# Substitutions in an antibody Fv against a HigA2-like helix-turn-helix domain-containing protein

Target sequence: MEIISLNNLDSAGIKTKLLYIINKIVEKNAWTQAFAAEKLGIDQPKVSQIKNGKIDGFSLERLLGFLKKLDHEITITMTESQEIKSEAEKVKHEVESQ

Starting Fv, numbered sequentially along each chain: VH: QVQLQESGPGLVKPSETLSLTCTVSGFSGNANIIHWVRQAPGKGLEWLGVIFSPDDPEYNTPFTSRLTISVDTSKNQFSLKLSSVTAADTAVYYCARSVGMGLEHWGQGTLVTVSS VL: EIVLTQSPDFQSVTPKEKVTITCRASQSVDKLLHWYQQKPDQSPKLLIKHATESVSGIPSRFSGSGSGTDFTLTINSLEAEDAATYYCQQSDNSPLTFGQGTKLEIK

Computed backbone of the complex, before any changes:
Amino acid sequence: MEIISLNNLDSAGIKTKLLYIINKIVEKNAWTQAFAAEKLGIDQPKVSQIKNGKIDGFSLERLLGFLKKLDHEITITMTESQEIKSEAEKVKHEVESQ
Amino acid sequence: QVQLQESGPGLVKPSETLSLTCTVSGFSGNANIIHWVRQAPGKGLEWLGVIFSPDDPEYNTPFTSRLTISVDTSKNQFSLKLSSVTAADTAVYYCARSVGMGLEHWGQGTLVTVSS
Amino acid sequence: EIVLTQSPDFQSVTPKEKVTITCRASQSVDKLLHWYQQKPDQSPKLLIKHATESVSGIPSRFSGSGSGTDFTLTINSLEAEDAATYYCQQSDNSPLTFGQGTKLEIK
Repeated sequence: MEIISLNNLDSAGIKTKLLYIINKIVEKNAWTQAFAAEKLGIDQPKVSQIKNGKIDGFSLERLLGFLKKLDHEITITMTESQEIKSEAEKVKHEVESQ
Repeated sequence: QVQLQESGPGLVKPSETLSLTCTVSGFSGNANIIHWVRQAPGKGLEWLGVIFSPDDPEYNTPFTSRLTISVDTSKNQFSLKLSSVTAADTAVYYCARSVGMGLEHWGQGTLVTVSS
Repeated sequence: EIVLTQSPDFQSVTPKEKVTITCRASQSVDKLLHWYQQKPDQSPKLLIKHATESVSGIPSRFSGSGSGTDFTLTINSLEAEDAATYYCQQSDNSPLTFGQGTKLEIK
């Protein structure tokens, strides 16, 4: 289970974490670039961009879509931000293999 | 083309805070996942932590109470602070960048000596 | 935490020999194991990523094998410049951990 807090993250930080998660899934499954491309619904140059950390070529929506294609569940949790306790507010991004 | 450079004081007194900066350049449109690793003289490599974004540092368990890793994303400038240092914290400190799962780019390292 | 145990700790080697260094993980890390070379007074340099994957700019005499718990770094036809300390490192589970290192010296 991965949890990403959005309170102080910019778009680049969120994309960085998502790319890290996607890369870990691909490498743990030992997929070839060709198979990863097929699984993600993109071409091999795009897989190479993901593996090299090229975040400016991918929208946040597209990266979340890749996680869905990898059979992962995404949960977004929001709370009112008044005097929320010492622990940082978190958006729950649940990653489960099926 | 990616370059990392550590900087900071080489001598720190016991009980004080060790503070280092890592400046990253040569990364157009790339994610910067920065790890800190140290190496005591004559010893092996010890992973201290990583930062994915300003709100997302991870620390090695022994350091959770003393270590702060932070980033200024507008300048790609990463910081490490280790409080309450002792002679056991004398080491060469490295920053290293990961874009995949390996640590692909390393800074030159900076020696920090903790001594009275 | 995952403990990585390298073997041998030290080896004195003759140029042009084949050298094998092993790394054993306390639990499976799949292929998320990496090898680094560190020469005296230098920072570590990535040699092999994901157990077997070559890294640009690294001489072809370096190769890696293994998956799960048992991994091997091989140097085919050792050169004098390969005298260094070699580390394995896993990235499967936090905290990231390194092996204790294997020092190669030239006879």

The structures and binding effects described here, however plausible, are computed predictions rather than measurements.

## Trial 1: heavy-chain p.Gly29Tyr

Heavy-chain Gly29 forms backbone hydrogen bonds with target Ile55 and Asp56. The predicted verdict on p.Gly29Tyr is an equivalent binder. Tyrosine trades these bonds for packing against target Lys54, apparently an even exchange. The starting design remains the template, meaning the best design so far.

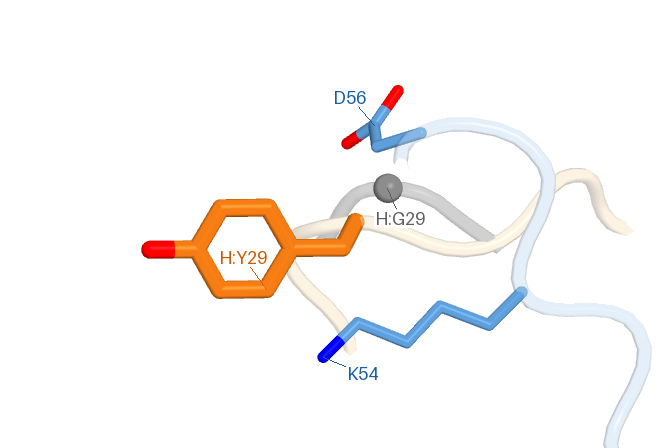
Heavy-chain p.Gly29Tyr, with the old residue gray, the new one orange, and target Lys54 and Asp56 blue. Only one of the repeated predictions is pictured each time, with dashes for its possible hydrogen bonds; the text counts only contacts that most of the models share.

## Trial 2: light-chain p.Lys31Phe

Light-chain Lys31 only grazes target Ala30. With p.Lys31Phe, the binder is predicted to rank above the template. The ring rests against Ala30, while heavy-chain Met101 gains packing with target Asn23, and light-chain Asp30 with target Lys28. A nonpolar ring probably suits this patch better than a positive charge near Lys28. The substitution is carried forward.

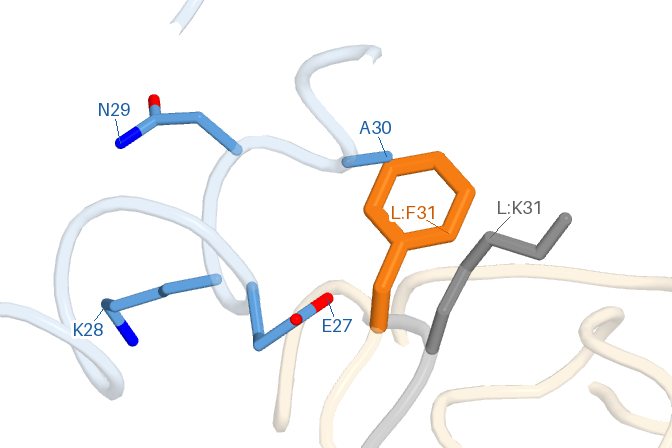
Light-chain p.Lys31Phe with target Glu27, Lys28, Asn29 and Ala30.

## Trial 3: heavy-chain p.Val99Trp

Heavy-chain Val99 lies against target Asn52. The p.Val99Trp form is predicted to grip less tightly and is discarded. Tryptophan additionally reaches target Thr16, Leu19, Tyr20, Asn23 and Gly53, but other heavy-chain contacts with target Gly13, Lys17 and Lys54 disappear. Its bulk may displace neighboring loops.

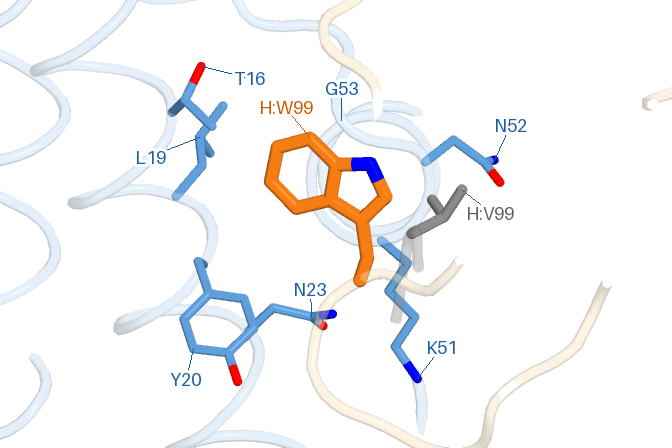
Heavy-chain p.Val99Trp with target residues including Thr16, Leu19, Tyr20 and Asn52.

## Trial 4: heavy-chain p.Phe52Tyr

Heavy-chain Phe52 packs against target Lys17 and Tyr20. The predicted consequence of p.Phe52Tyr is greatly weakened binding, so the template stands. The variant cannot be placed reliably on the target. One possibility is that the site cannot accommodate the added hydroxyl.

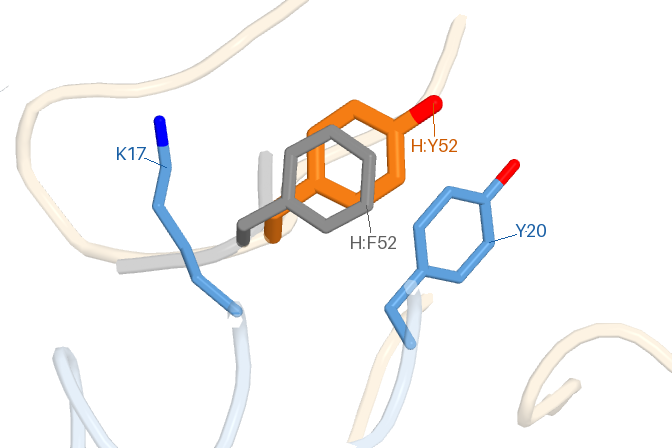
Heavy-chain p.Phe52Tyr with target Lys17 and Tyr20.

## Trial 5: light-chain p.Leu32Tyr

Light-chain Leu32 sits against the target helix at Lys24, Glu27 and Lys28. If we introduce p.Leu32Tyr, we expect much looser binding. No dependable model of the complex emerges, though tyrosine may simply be too large here. Leucine stays.

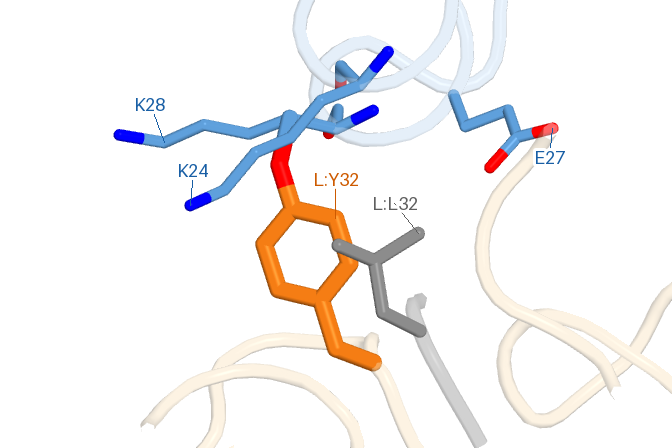
Light-chain p.Leu32Tyr with target Lys24, Glu27 and Lys28.

## Trial 6: light-chain p.His50Asn

Light-chain His50 packs against and hydrogen-bonds to target Glu27. The predicted verdict on p.His50Asn is an improved binder. Asparagine keeps both interactions. Glu27 also gains a hydrogen bond to the heavy-chain Met101 backbone and no longer lies near the like-charged light-chain Glu53. The smaller side chain may let Glu27 settle more favorably, outweighing a lost salt bridge between heavy-chain Glu58 and target Lys17. This variant becomes the template.

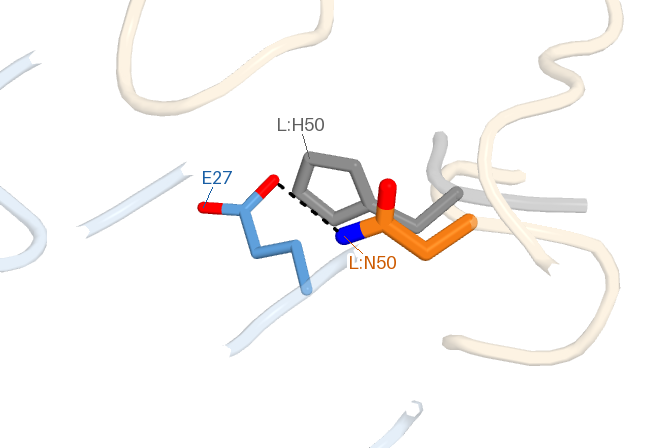
Light-chain p.His50Asn with target Glu27.

## Trial 7: light-chain p.Phe31Lys

Light-chain Phe31 now touches target Lys28 and Ala30. With the reversion p.Phe31Lys, the binder is predicted to rank far below the template. Lysine finds no lasting contact, heavy-chain Met101 loses its bond to target Glu27, and light-chain Glu53 again approaches that glutamate. Lost packing and charge repulsion probably both contribute. Phenylalanine stays.

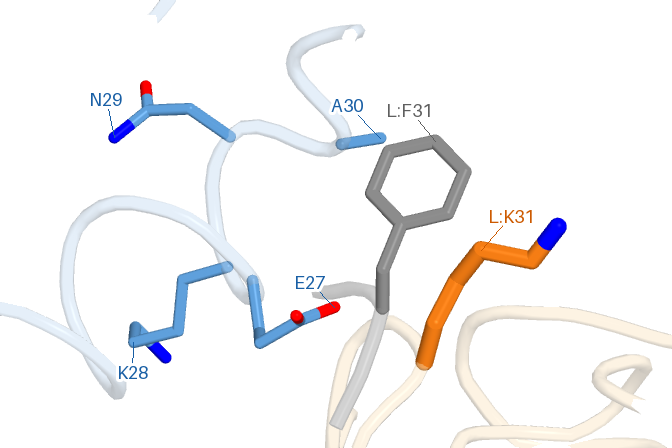
Light-chain p.Phe31Lys with target Glu27, Lys28, Asn29 and Ala30.

## Trial 8: heavy-chain p.Val99Trp

In the current template, heavy-chain Val99 still touches target Asn52. The p.Val99Trp form is modelled as gripping less tightly and is not kept. The indole adds packing with target Leu19, Tyr20, Lys51 and Gly53 and hydrogen-bonds to the Ile50 backbone. However, heavy-chain Ser53 leaves target Gly13, and heavy-chain Met101 leaves target Asn23, again suggesting displacement.

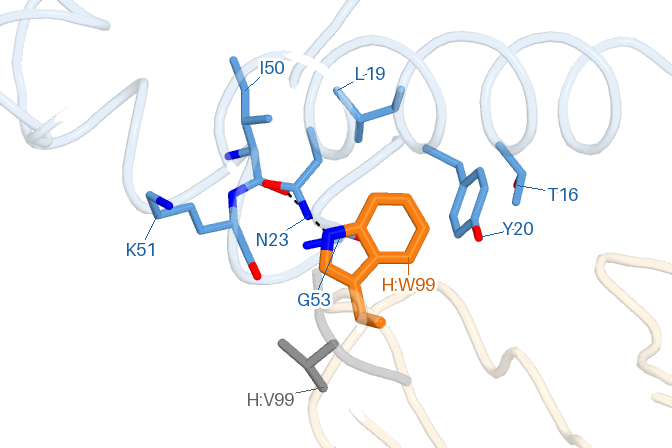
Heavy-chain p.Val99Trp with target residues including Leu19, Tyr20, Ile50 and Lys51.

## Trial 9: heavy-chain p.Phe52Pro

The heavy-chain Phe52 ring rests on target Lys17 and Tyr20. The computed consequence of p.Phe52Pro is greatly weakened binding, and the template is unchanged. The bound arrangement is uncertain, but proline removes the aromatic surface and may distort the loop.

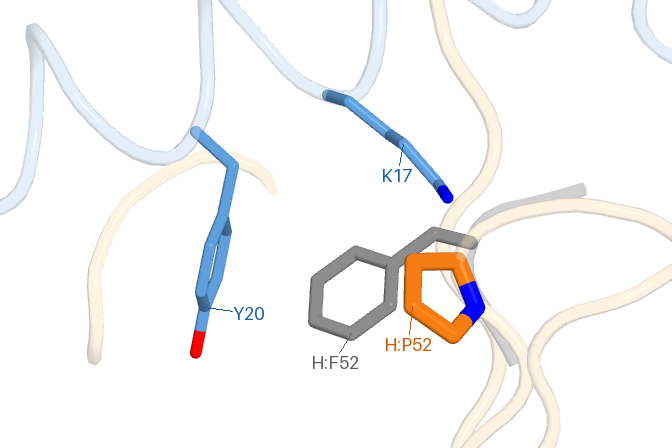
Heavy-chain p.Phe52Pro with target Lys17 and Tyr20.

## Trial 10: light-chain p.Phe31Glu

Light-chain Phe31 spans target Lys28 and Ala30. If we introduce p.Phe31Glu, we expect much looser binding. Glutamate touches only Ala30, forming no salt bridge with Lys28, and heavy-chain Met101 loses contact with target Asn23. Since both charges fare poorly, the ring's packing probably matters most, and the template keeps it.

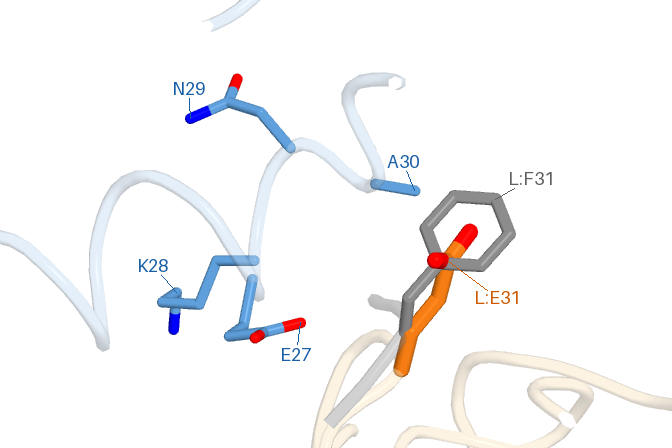
Light-chain p.Phe31Glu with target Glu27, Lys28, Asn29 and Ala30.

## Trial 11: heavy-chain p.Glu58Lys

Heavy-chain Glu58 has no persistent target contact in this template. The predicted verdict on p.Glu58Lys is a severely impaired binder, which is discarded. No trustworthy structure explains the loss. Because Glu58 paired with target Lys17 earlier, a lysine here might repel that residue.

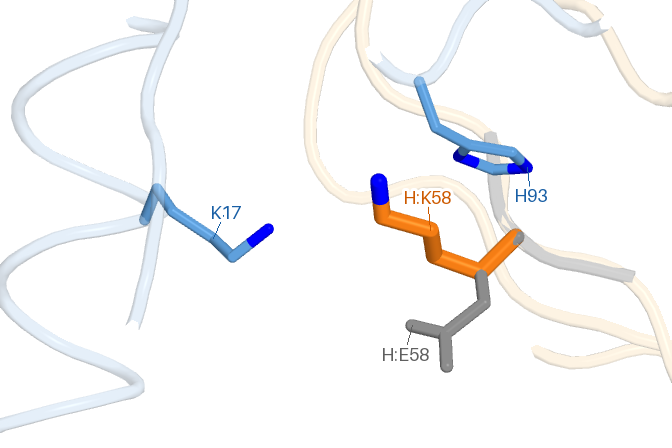
Heavy-chain p.Glu58Lys laid onto the template's pose, with target Lys17 and His93.

## Trial 12: heavy-chain p.Ala31Ser

Heavy-chain Ala31 touches target Thr16 and shares a backbone hydrogen bond with target Gly53. With p.Ala31Ser, the binder is predicted to rank alongside the template, which is retained. Serine adds hydrogen bonds to both residues, and the heavy chain gains contacts with target Leu9, Lys51 and Asn52 while losing Gly13. The cost of stripping water from the hydroxyl may offset the gains.

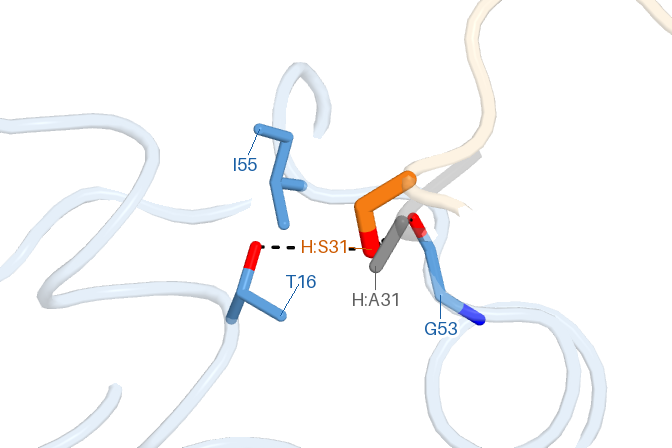
Heavy-chain p.Ala31Ser with target Thr16, Gly53 and Ile55.

## Trial 13: heavy-chain p.Asp55Asn

Heavy-chain Asp55 lies against target Asn8. The p.Asp55Asn form is predicted to grip more tightly and becomes the template. Asparagine keeps that contact, while heavy-chain Asp56 gains packing with target Leu9 and Lys17, and heavy-chain Val99 with target Lys51. Heavy-chain Ser53 leaves target Gly13. Removing a negative charge beside Asp56 may help the loop settle against the target.

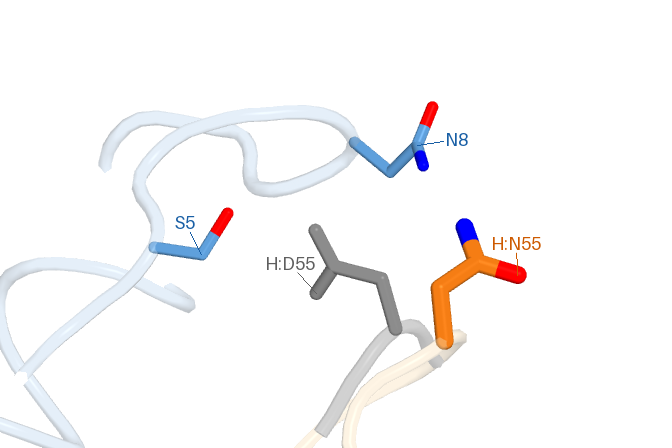
Heavy-chain p.Asp55Asn with target Ser5 and Asn8.

## Trial 14: heavy-chain p.Val99Trp

Heavy-chain Val99 now rests on target Lys51. The predicted consequence of p.Val99Trp is weakened binding, so valine stays. Tryptophan contacts target Leu19, Tyr20, Asn23 and Ile50 through Gly53. Meanwhile, heavy-chain Ala31 and Ile33 lose packing with target Thr16, as does heavy-chain Asp56 with target Lys17. The ring again seems to fit at its neighbors' expense.

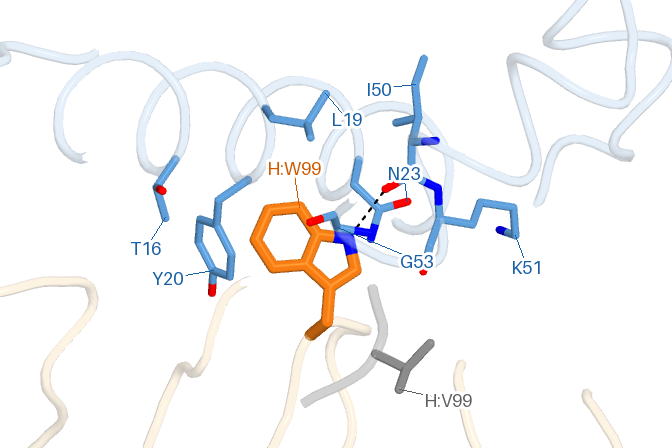
Heavy-chain p.Val99Trp with target residues including Thr16, Tyr20, Asn23 and Lys51.

## Trial 15: heavy-chain p.Asp56Val

Heavy-chain Asp56 touches target Leu9 and Lys17, forming a salt bridge with the latter. If we introduce p.Asp56Val, we expect much looser binding. Valine instead meets target Gly13 and Ile14, and its loop gains contacts with target Ala12 and Thr16. Heavy-chain contacts with target Lys51 and Asn52 are lost, suggesting that the salt bridge helps orient the binder. Aspartate stays.

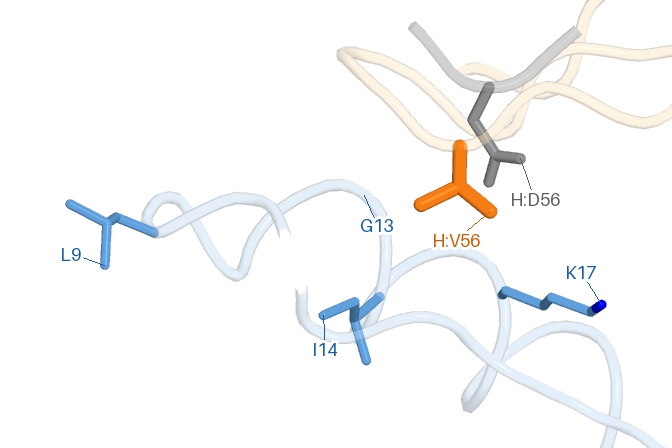
Heavy-chain p.Asp56Val with target Leu9, Gly13, Ile14 and Lys17.

## Trial 16: light-chain p.Asp92Glu

Light-chain Asp92 forms a salt bridge with target Lys28, and its backbone hydrogen-bonds to target Lys24. The predicted verdict on p.Asp92Glu is an equivalent binder, leaving the template unchanged. Both interactions persist, so the extra length appears tolerated.

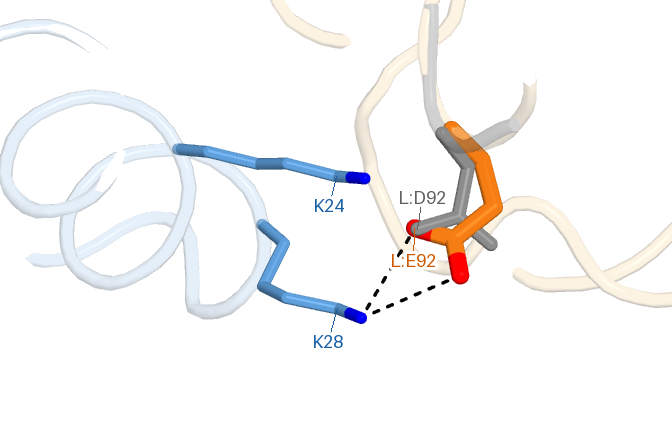
Light-chain p.Asp92Glu with target Lys24 and Lys28.

## Trial 17: light-chain p.Asp30Ser

Light-chain Asp30 packs against target Lys28 and pairs with its charge. With p.Asp30Ser, the binder is predicted to rank alongside the template, which is retained. Serine keeps the packing and replaces the salt bridge with a hydrogen bond. This may suffice because light-chain Asp92 still supplies a countercharge.

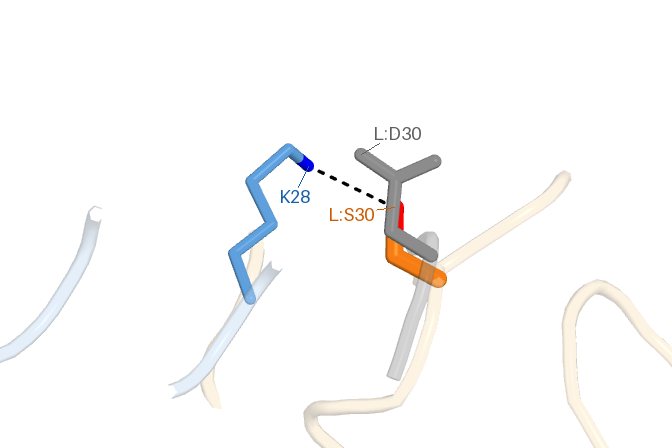
Light-chain p.Asp30Ser with target Lys28.

## The final design and what the target favors

The best design carries light-chain p.Lys31Phe and p.His50Asn with heavy-chain p.Asp55Asn. It is predicted to bind far better than the starting Fv, and its interface is modelled with confidence.

Final sequence: VH: QVQLQESGPGLVKPSETLSLTCTVSGFSGNANIIHWVRQAPGKGLEWLGVIFSPNDPEYNTPFTSRLTISVDTSKNQFSLKLSSVTAADTAVYYCARSVGMGLEHWGQGTLVTVSS VL: EIVLTQSPDFQSVTPKEKVTITCRASQSVDFLLHWYQQKPDQSPKLLIKNATESVSGIPSRFSGSGSGTDFTLTINSLEAEDAATYYCQQSDNSPLTFGQGTKLEIK

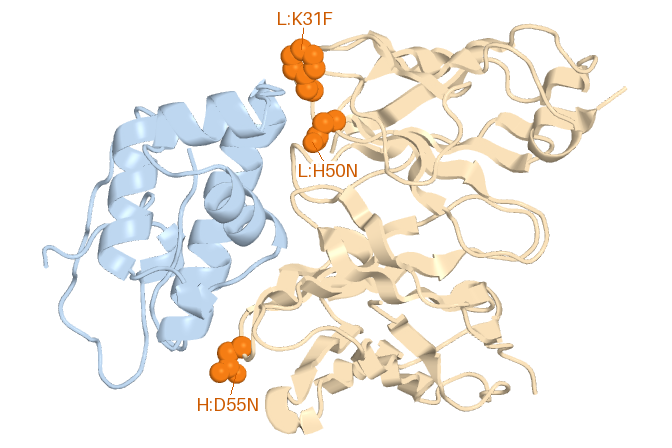
The final complex, with the target pale blue, the binder pale orange and the substituted side chains as orange spheres.

Along the target helix from Thr16 to Lys28, the predictions favor well-fitted nonpolar side chains: heavy-chain Phe52 and light-chain Phe31 and Leu32, accompanied by the untested heavy-chain Ile33 and Met101. They also favor neutral amides at light-chain position 50, facing target Glu27, and heavy-chain position 55, facing target Asn8. Acidic residues are preferred at heavy-chain positions 56 and 58, near target Lys17. Around target Lys28 there is more latitude, with either light-chain Ser30 or Glu92 tolerated.

The predictions disfavor lysine or glutamate at light-chain position 31, tyrosine at light-chain position 32, and tyrosine or proline at heavy-chain position 52. At heavy-chain position 99 they consistently prefer compact valine to tryptophan, whose broader contact comes with losses elsewhere in the interface.